# Mutational analysis of a minibinder against an Akkermansia phosphoribosyltransferase

Target phosphoribosyltransferase sequence: MTYTITPLIAEDAICARVRELAASIDRAMAGKPYILLLLLNGALPFAAMLEKHLKSRPAVKAVKISSYAGMRNSGSVAWEGDCGDFQPDVPVLVVDDVLDTGATLDEVCRELKRRGAKEVLTAVAVDKHCCRKVPFEADYVAFTQGNDFLVGFGMDLDGNYRELPYIGKVVMADTVENSD

Starting 64-residue minibinder: SREAEAAAAVKALARESGLRPSERKVRFLAAVLAVSDALFRQFVEEPQKELVDAVRDRMRPPDN

Computed backbone of the complex, before any changes:
């Protein structure tokens, strides 16, 4: 089985788009204190670049979310780390790398509200809107993409390619196993 | 530079954790951590457990 990596979104396009997103977020927050909740691990480069360009100064909190199969059935998320409770007058901006099924972000937003948050917003680097399995819309989307498998800018294939400064897509060779 | 300080901190964490990440991975993590004032502070200056653990996890070999 052979793979190729086809460049999809160049580094300078990522930077320009993240700068635009930061300006939109700054405008929406209107000078209010807020929390930037970084969903570890994949969103780290996106959150870092976003925070670099935000003129607002959110309190940055990093959490890890467990992705057990049971989470889809329970309606709750398992947090790794001490996130504490949230205040209804302090918005929370959840930052993630890829939105595909919507299940994880939907559950995270519900859990934040259970912990006291009233205004919960979401920002994602890539929205694969065609892959939804639950109703969900992110508030800030850097790029909309199809069903391709993505690598680079923190996204990986089996632990590889995270270090690419651009976003690429994995293109699989013909899967027919024969002598040619 | 902030990138050099972040790289040194990543390497120190690797040593403490018994990990041997590639130089490319160290440079990538350092660059990411250096670009954000908040993340630089939370990793280098006033380490926060969740971020430190996340960086450590990124340095582990893949399961398969």
């Amino acid at each position: 089985m052979t793979y190729t990596i086809t460049p999809l979104i160049a580094e300078d396009a990522i930077c320009a788009r993240v700068r635009e997103l930061a300006a939109s977020i700054d405008r929406a927050m209107a000078g209010k204190p807020y929390i930037l909740l970084l969903l570890l691990n994949g969103a780290l480069p996106f959150a870092a670049m976003l925070e670099k360009h935000l003129k607002s100064r959110p309190a940055v909190k990093a959490v890890k979310i467990s992705s057990y199969a049971g989470m889809r059935n329970s309606g709750s998320v398992a947090w790794e780390g001490d996130c504490g409770d949230f205040q209804p007058d302090v918005p929370v901006l959840v930052v993630d790398d890829v939105l595909d099924t919507g299940a994880t972000l939907d559950e995270v937003c519900r859990e934040l509200k259970r912990r006291g948050a009233k205004e919960v917003l979401t920002a994602v680097a890539v929205d694969k809107h065609c892959c939804r399995k639950v109703p969900f819309e992110a508030d800030y989307v850097a790029f909309t993409q199809g069903n391709d498998f993505l690598v680079g800018f923190g996204m990986d294939l089996d632990g590889n390619y995270r270090e690419l400064p651009y976003i690429g897509k994995v293109v699989m060779a013909d899967t027919v196993e024969n002598s040619d | 530079s902030r990138e050099a300080e972040a790289a040194a901190a990543v390497k120190a964490l690797a040593r403490e954790s018994g990990l041997r990440p590639s130089e490319r991975k160290v440079r990538f993590l350092a660059a990411v951590l250096a670009v954000s004032d908040a993340l630089f502070r939370q990793f280098v200056e006033e380490p926060q457990k969740e971020l430190v653990d996340a960086v450590r996890d990124r340095m582990r070999p893949p399961d398969n």

The site centred on a helical stretch of the target bearing the nonpolar L44, P45 and A48, flanked by strand residue V60 and loops containing N41, R162 and E163. The binder approached it mainly through helices 2, 3 and 4. All structures and binding effects were computational predictions, with no experimental measurement. Each variant was made from, and compared with, the best binder so far, termed the working design.

## Helix 2 and the C-terminal loop

According to the prediction, the A31R/V35S variant bound better than the starting design, and it became the working design. V35 had rested against target A48 and K52, which the smaller, polar serine only grazed. Position 31 had no persistent contact as either residue. The contacts did not explain the gain.

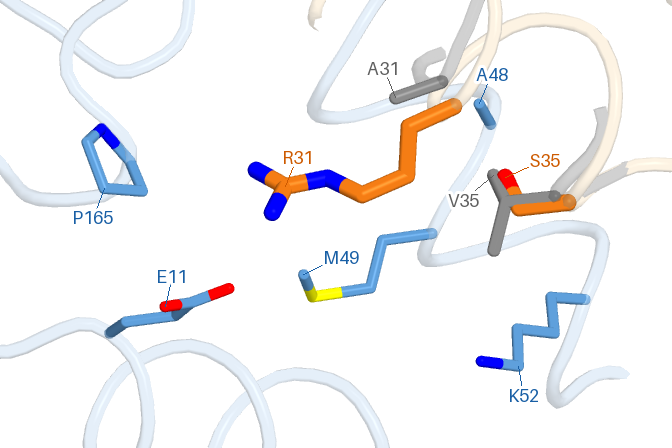
V35S and A31R near target A48, M49 and K52, with old side chains gray, new ones orange and target residues blue. Dashes in these pictures mark polar contacts in a single prediction; only those that persist from model to model count as bonds in the text.

Taken together, R31F and P62Y appeared to disfavor binding in the model. Position 31 remained unengaged, and tyrosine largely gave up the packing of P62 against target D158. An exposed phenylalanine or a more flexible loop could have been responsible.

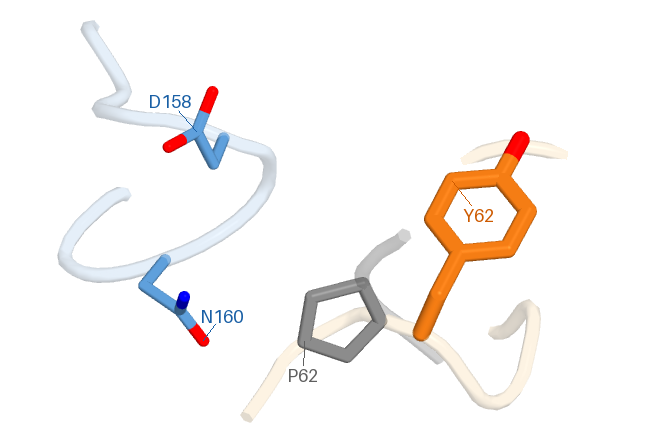
P62Y beside target D158 and N160.

## Helix 3 and the preceding loop

The A38V/Q42S variant was assessed computationally as probably a far worse binder. Valine kept the contact of A38 with target V60 and also reached target E51, but the short serine lost the hydrogen bond from Q42 to the target V60 backbone. That loss, or crowding by the branched valine, may have accounted for the decline.

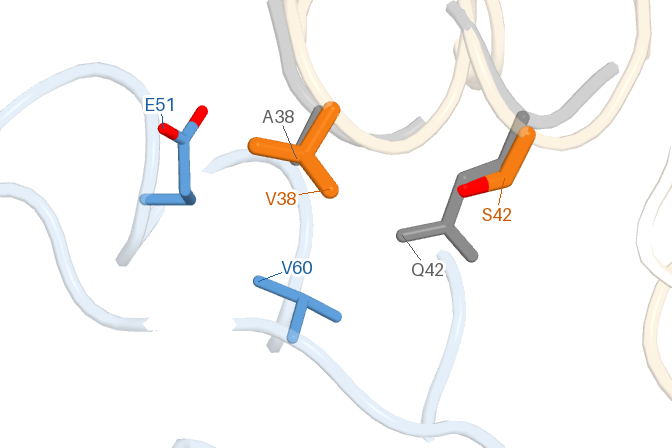
A38V and Q42S with target E51 and V60.

The main finding for S36K/P62R was a greatly weakened predicted interaction. S36 had fitted against target A48 and hydrogen-bonded to target E51, while P62 had met target D158. The variant could not be placed reliably, so its contacts were unknown. Lysine may have been too long for the space serine occupied.

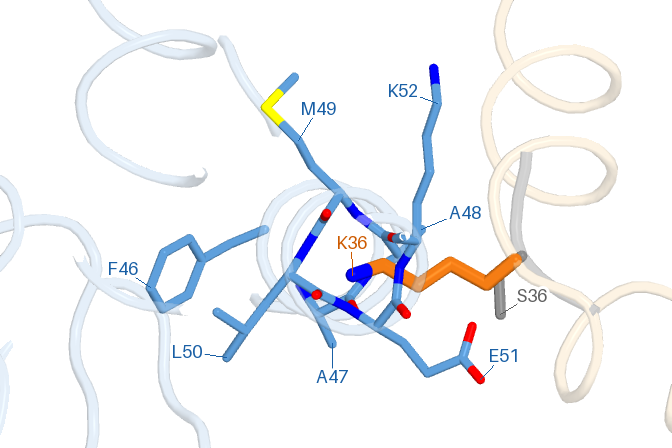
S36K overlaid on the earlier design's pose, near target A48, E51 and K52.

## Helix 1

The R15K variant was predicted to keep about the same affinity and was not adopted. Neither basic side chain engaged the target steadily. Elsewhere, binder E50 lost its contacts with target G81 and D82 at no evident cost.

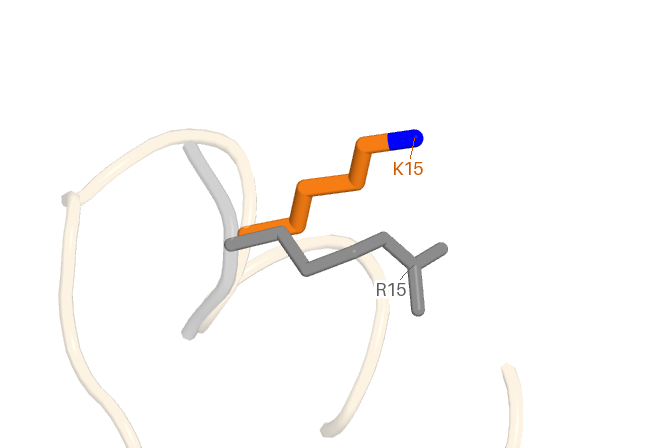
R15K, with no target residue close enough to be drawn.

## The face formed by helices 2, 3 and 4

In the prediction, the E50N/L51E variant bound far worse than the working design. E50 had contacted target G81 and the target D82 backbone, and L51 had lain against target L44. No dependable binding mode emerged for the variant. Placing a carboxylate against the target's leucine was a plausible cause, although the mutations were not separated.

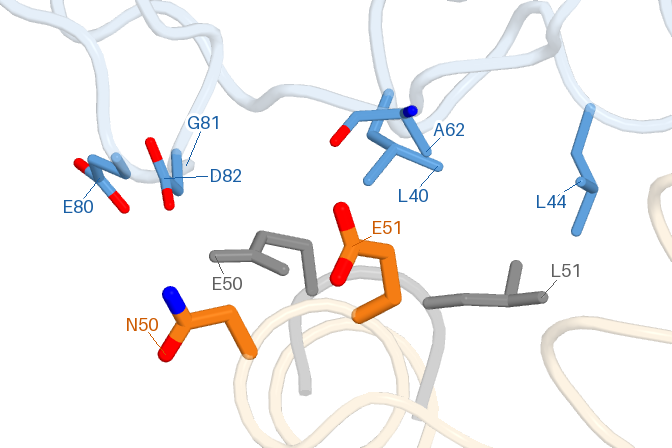
E50N and L51E overlaid on the earlier design's pose, with target L44, G81 and D82.

Taken on its own, F28G appeared to favor modelled binding and was carried forward. Phenylalanine had packed against target P45, R162 and E163, whereas glycine made no lasting contact. Binder R58 also lost its hydrogen bond to the target N41 backbone. Lost contacts did not explain an improvement, but the ring may have fitted poorly beside this charged loop.

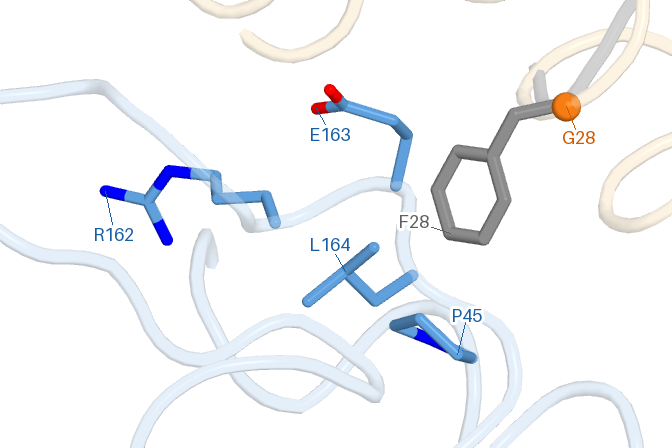
F28G opposite target P45, R162 and E163.

The calculation marked A38Q/R58L as probably a worse binder. Glutamine added contact with target E51 while retaining target V60. Leucine removed the positive charge of R58 from beside target R162 but no longer reached target L44, and the binder A54 backbone lost its hydrogen bond to target N41. These losses may have outweighed any relief of repulsion.

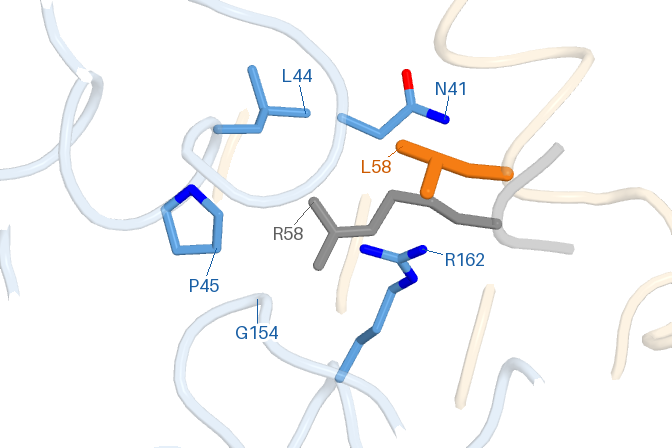
R58L among target N41, L44 and R162.

The notable effect of Q42F/L51S was to weaken the predicted interaction severely. Q42 had bonded to the target V60 backbone, which a phenylalanine side chain cannot do, while L51 had by then only brushed target L40 and L44. The variant's placement was too uncertain to assign new contacts.

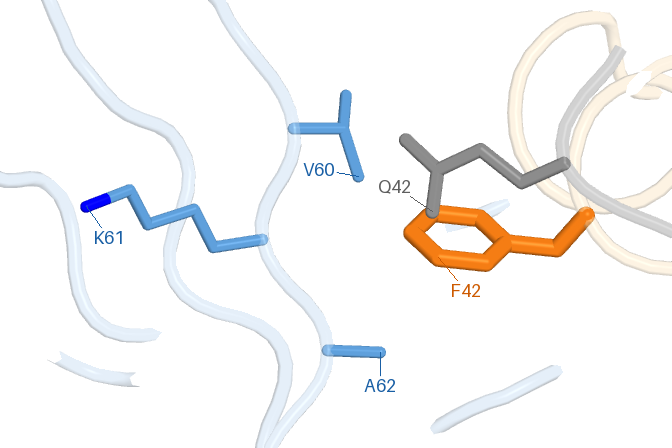
Q42F overlaid on the earlier design's pose, beside target V60, K61 and A62.

The K25R/R58Y variant gained predicted affinity and became the working design. K25 had scarcely reached target E163, whereas arginine formed a salt bridge with it. Tyrosine kept the packing of R58 against target N41, L44 and R162, added target P45 and hydrogen-bonded to the target N41 backbone. A neutral ring with a polar tip plausibly suited this partly nonpolar patch beside a positive charge. Binder D57 also gained a hydrogen bond to target N41.

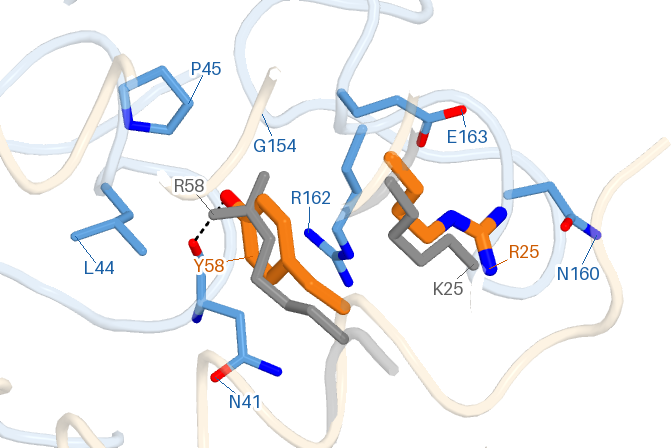
R58Y and K25R with target N41, L44, P45, R162 and E163.

As modelled, the D37L/A54K variant bound far worse than the working design. With leucine, position 37 lost a salt bridge to target R57 and a backbone hydrogen bond to target E51. Lysine kept the contact of A54 with target L40 and bonded to the target N41 backbone, but brought positive charge near target R162. Binder Y58 also lost packing against target N41 and P45. Either mutation could have been costly.

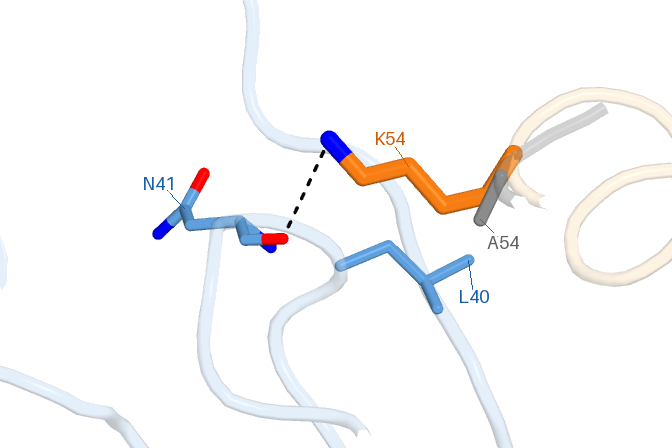
A54K next to target L40 and N41.

Taken as a pair, R25V and Q42M appeared neutral for predicted binding and were not retained. Valine replaced the salt bridge to target E163 with packing, and methionine did the same for the hydrogen bond to target V60. Binder R24 took over the salt bridge, which may have compensated.

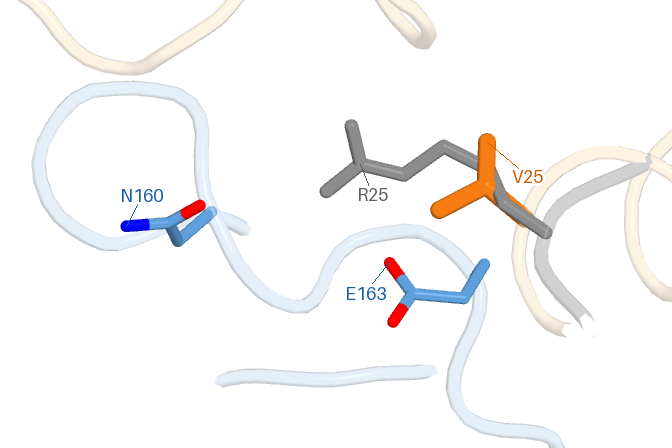
R25V near target N160 and E163.

Y58E/D63Q was computed to be a probable loss for binding. Glutamate formed a salt bridge with target R162 and hydrogen-bonded to target N41, but lacked the packing of Y58 against target L44 and P45. Glutamine removed the negative charge of D63 from beside target E163. The decline despite better charge pairing suggested that covering the nonpolar patch mattered more.

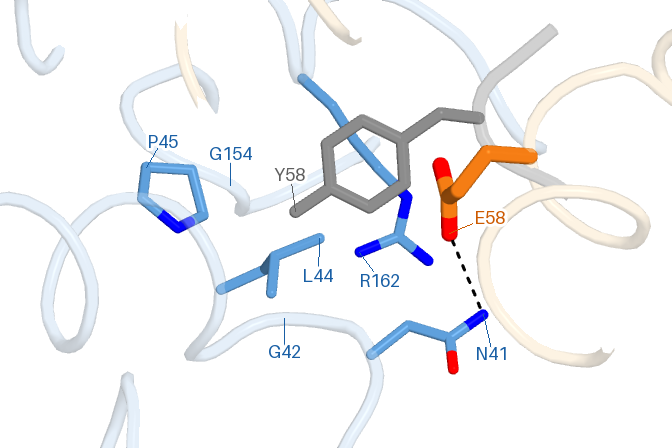
Y58E among target N41, L44, P45 and R162.

## Positions outside the contact surface

The key observation for V26I/Q48E was that the predicted interaction was essentially unchanged. Neither position, in helix 2 and a loop respectively, held a stable target contact before or after mutation. The working design was kept.

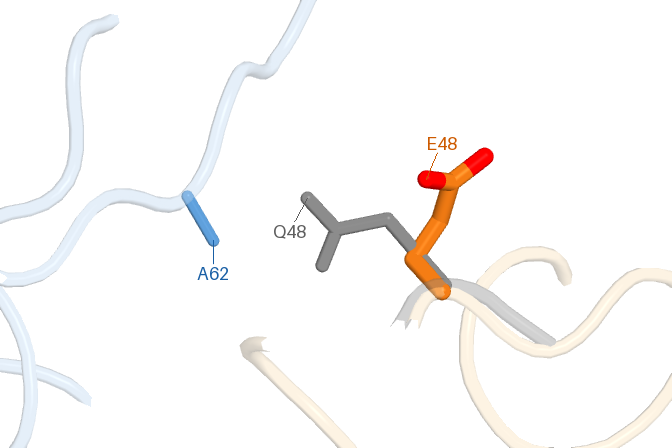
Q48E with target A62.

## Helix 4 and the following loop

The A54V/D57P variant suffered a large loss of predicted affinity. Valine still met target L40, but proline lost the hydrogen bond of D57 to target N41 and its salt bridge to target K64, lying instead against target N41 and R162. The binder shifted, separating its L51 from target L44 and breaking the bond from its Y58 to the target N41 backbone. Proline may also have distorted helix 4.

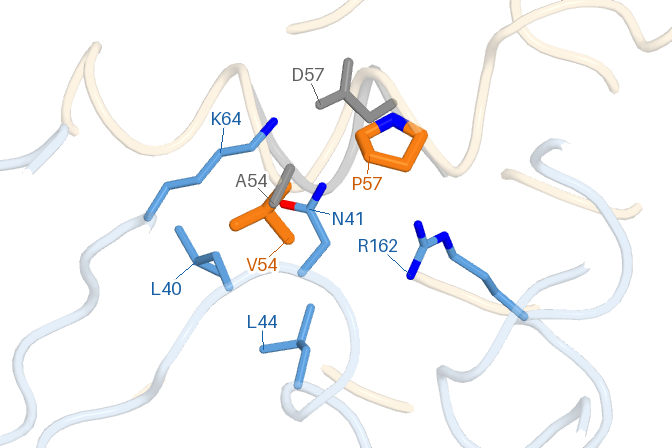
D57P and A54V with target L40, N41, K64 and R162.

According to the prediction, the E50S variant bound about as well as the working design, which it did not replace. Glutamate had contacted target E80 and G81, whereas serine hydrogen-bonded to the target A62 backbone. One polar contact apparently substituted for another.

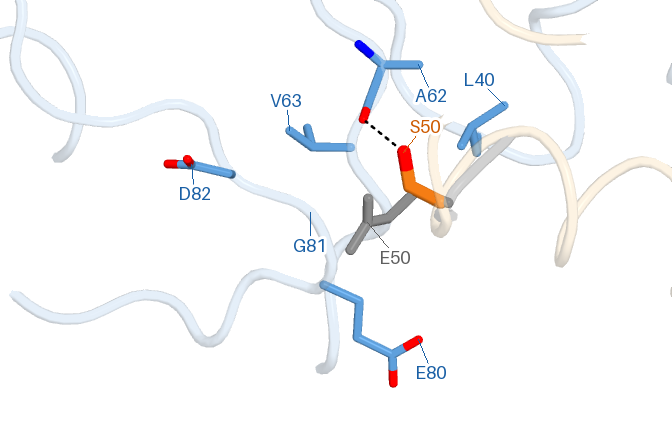
E50S near target A62, E80 and G81.

On its own, P61L appeared to disfavor computed binding. Both residues lay against target G159, and binder R25 gained a hydrogen bond to target N160, so the contacts offered no explanation. The rigidity of proline may have helped to organize the loop.

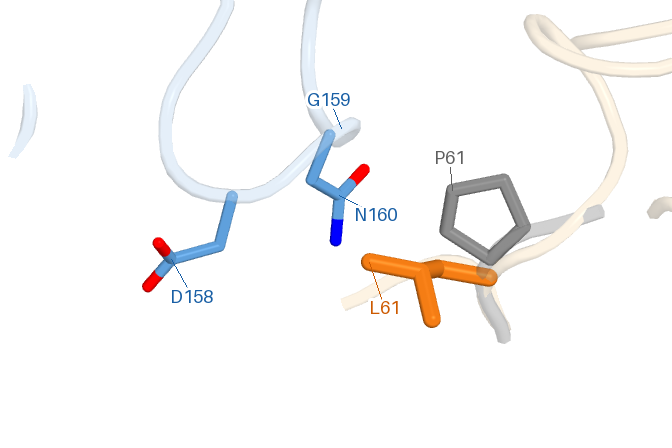
P61L beside target D158, G159 and N160.

## The interface as a whole

The best design carried K25R, F28G, A31R, V35S and R58Y. It had a confidently modelled interface and was predicted to bind far better than the starting design.

Its sequence: SREAEAAAAVKALARESGLRPSERRVRGLARVLASSDALFRQFVEEPQKELVDAVRDYMRPPDN

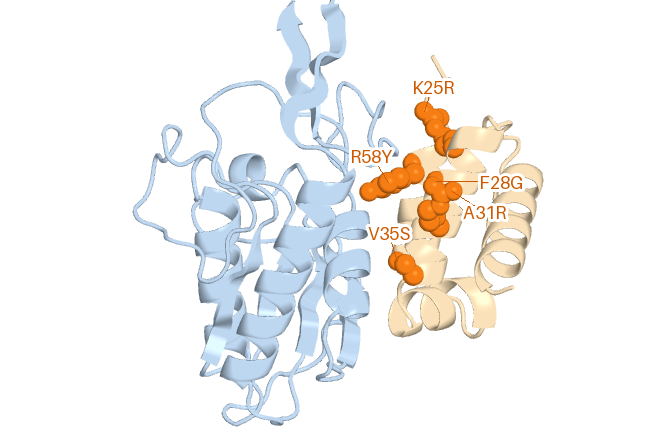
The whole final complex, with the target pale blue, the binder pale orange and side chains that differ from the start as orange spheres.

The predictions favored a binder that covered target L44, P45 and A48, here through binder V32, L39, L51 and Y58. At binder position 58, designs with tyrosine, which combined packing and hydrogen bonding, fared best, although every change there accompanied another mutation. The only gain isolated to one position was glycine over phenylalanine at 28.

Around this centre, the favored binder paired its R25, D37 and D57 with the opposite charges of target E163, R57 and K64, respectively. It kept small residues at its own positions 36, 38 and 54, proline at 61, and a side chain at 42 long enough to reach target V60. Binder position 50 tolerated either glutamate or serine.

Largely on the evidence of paired mutations, the predictions argued against enlarging those small residues, making binder position 51 polar, removing the acids at 37 and 57, introducing proline into helix 4, replacing the C-terminal prolines or placing positive charge near target R162.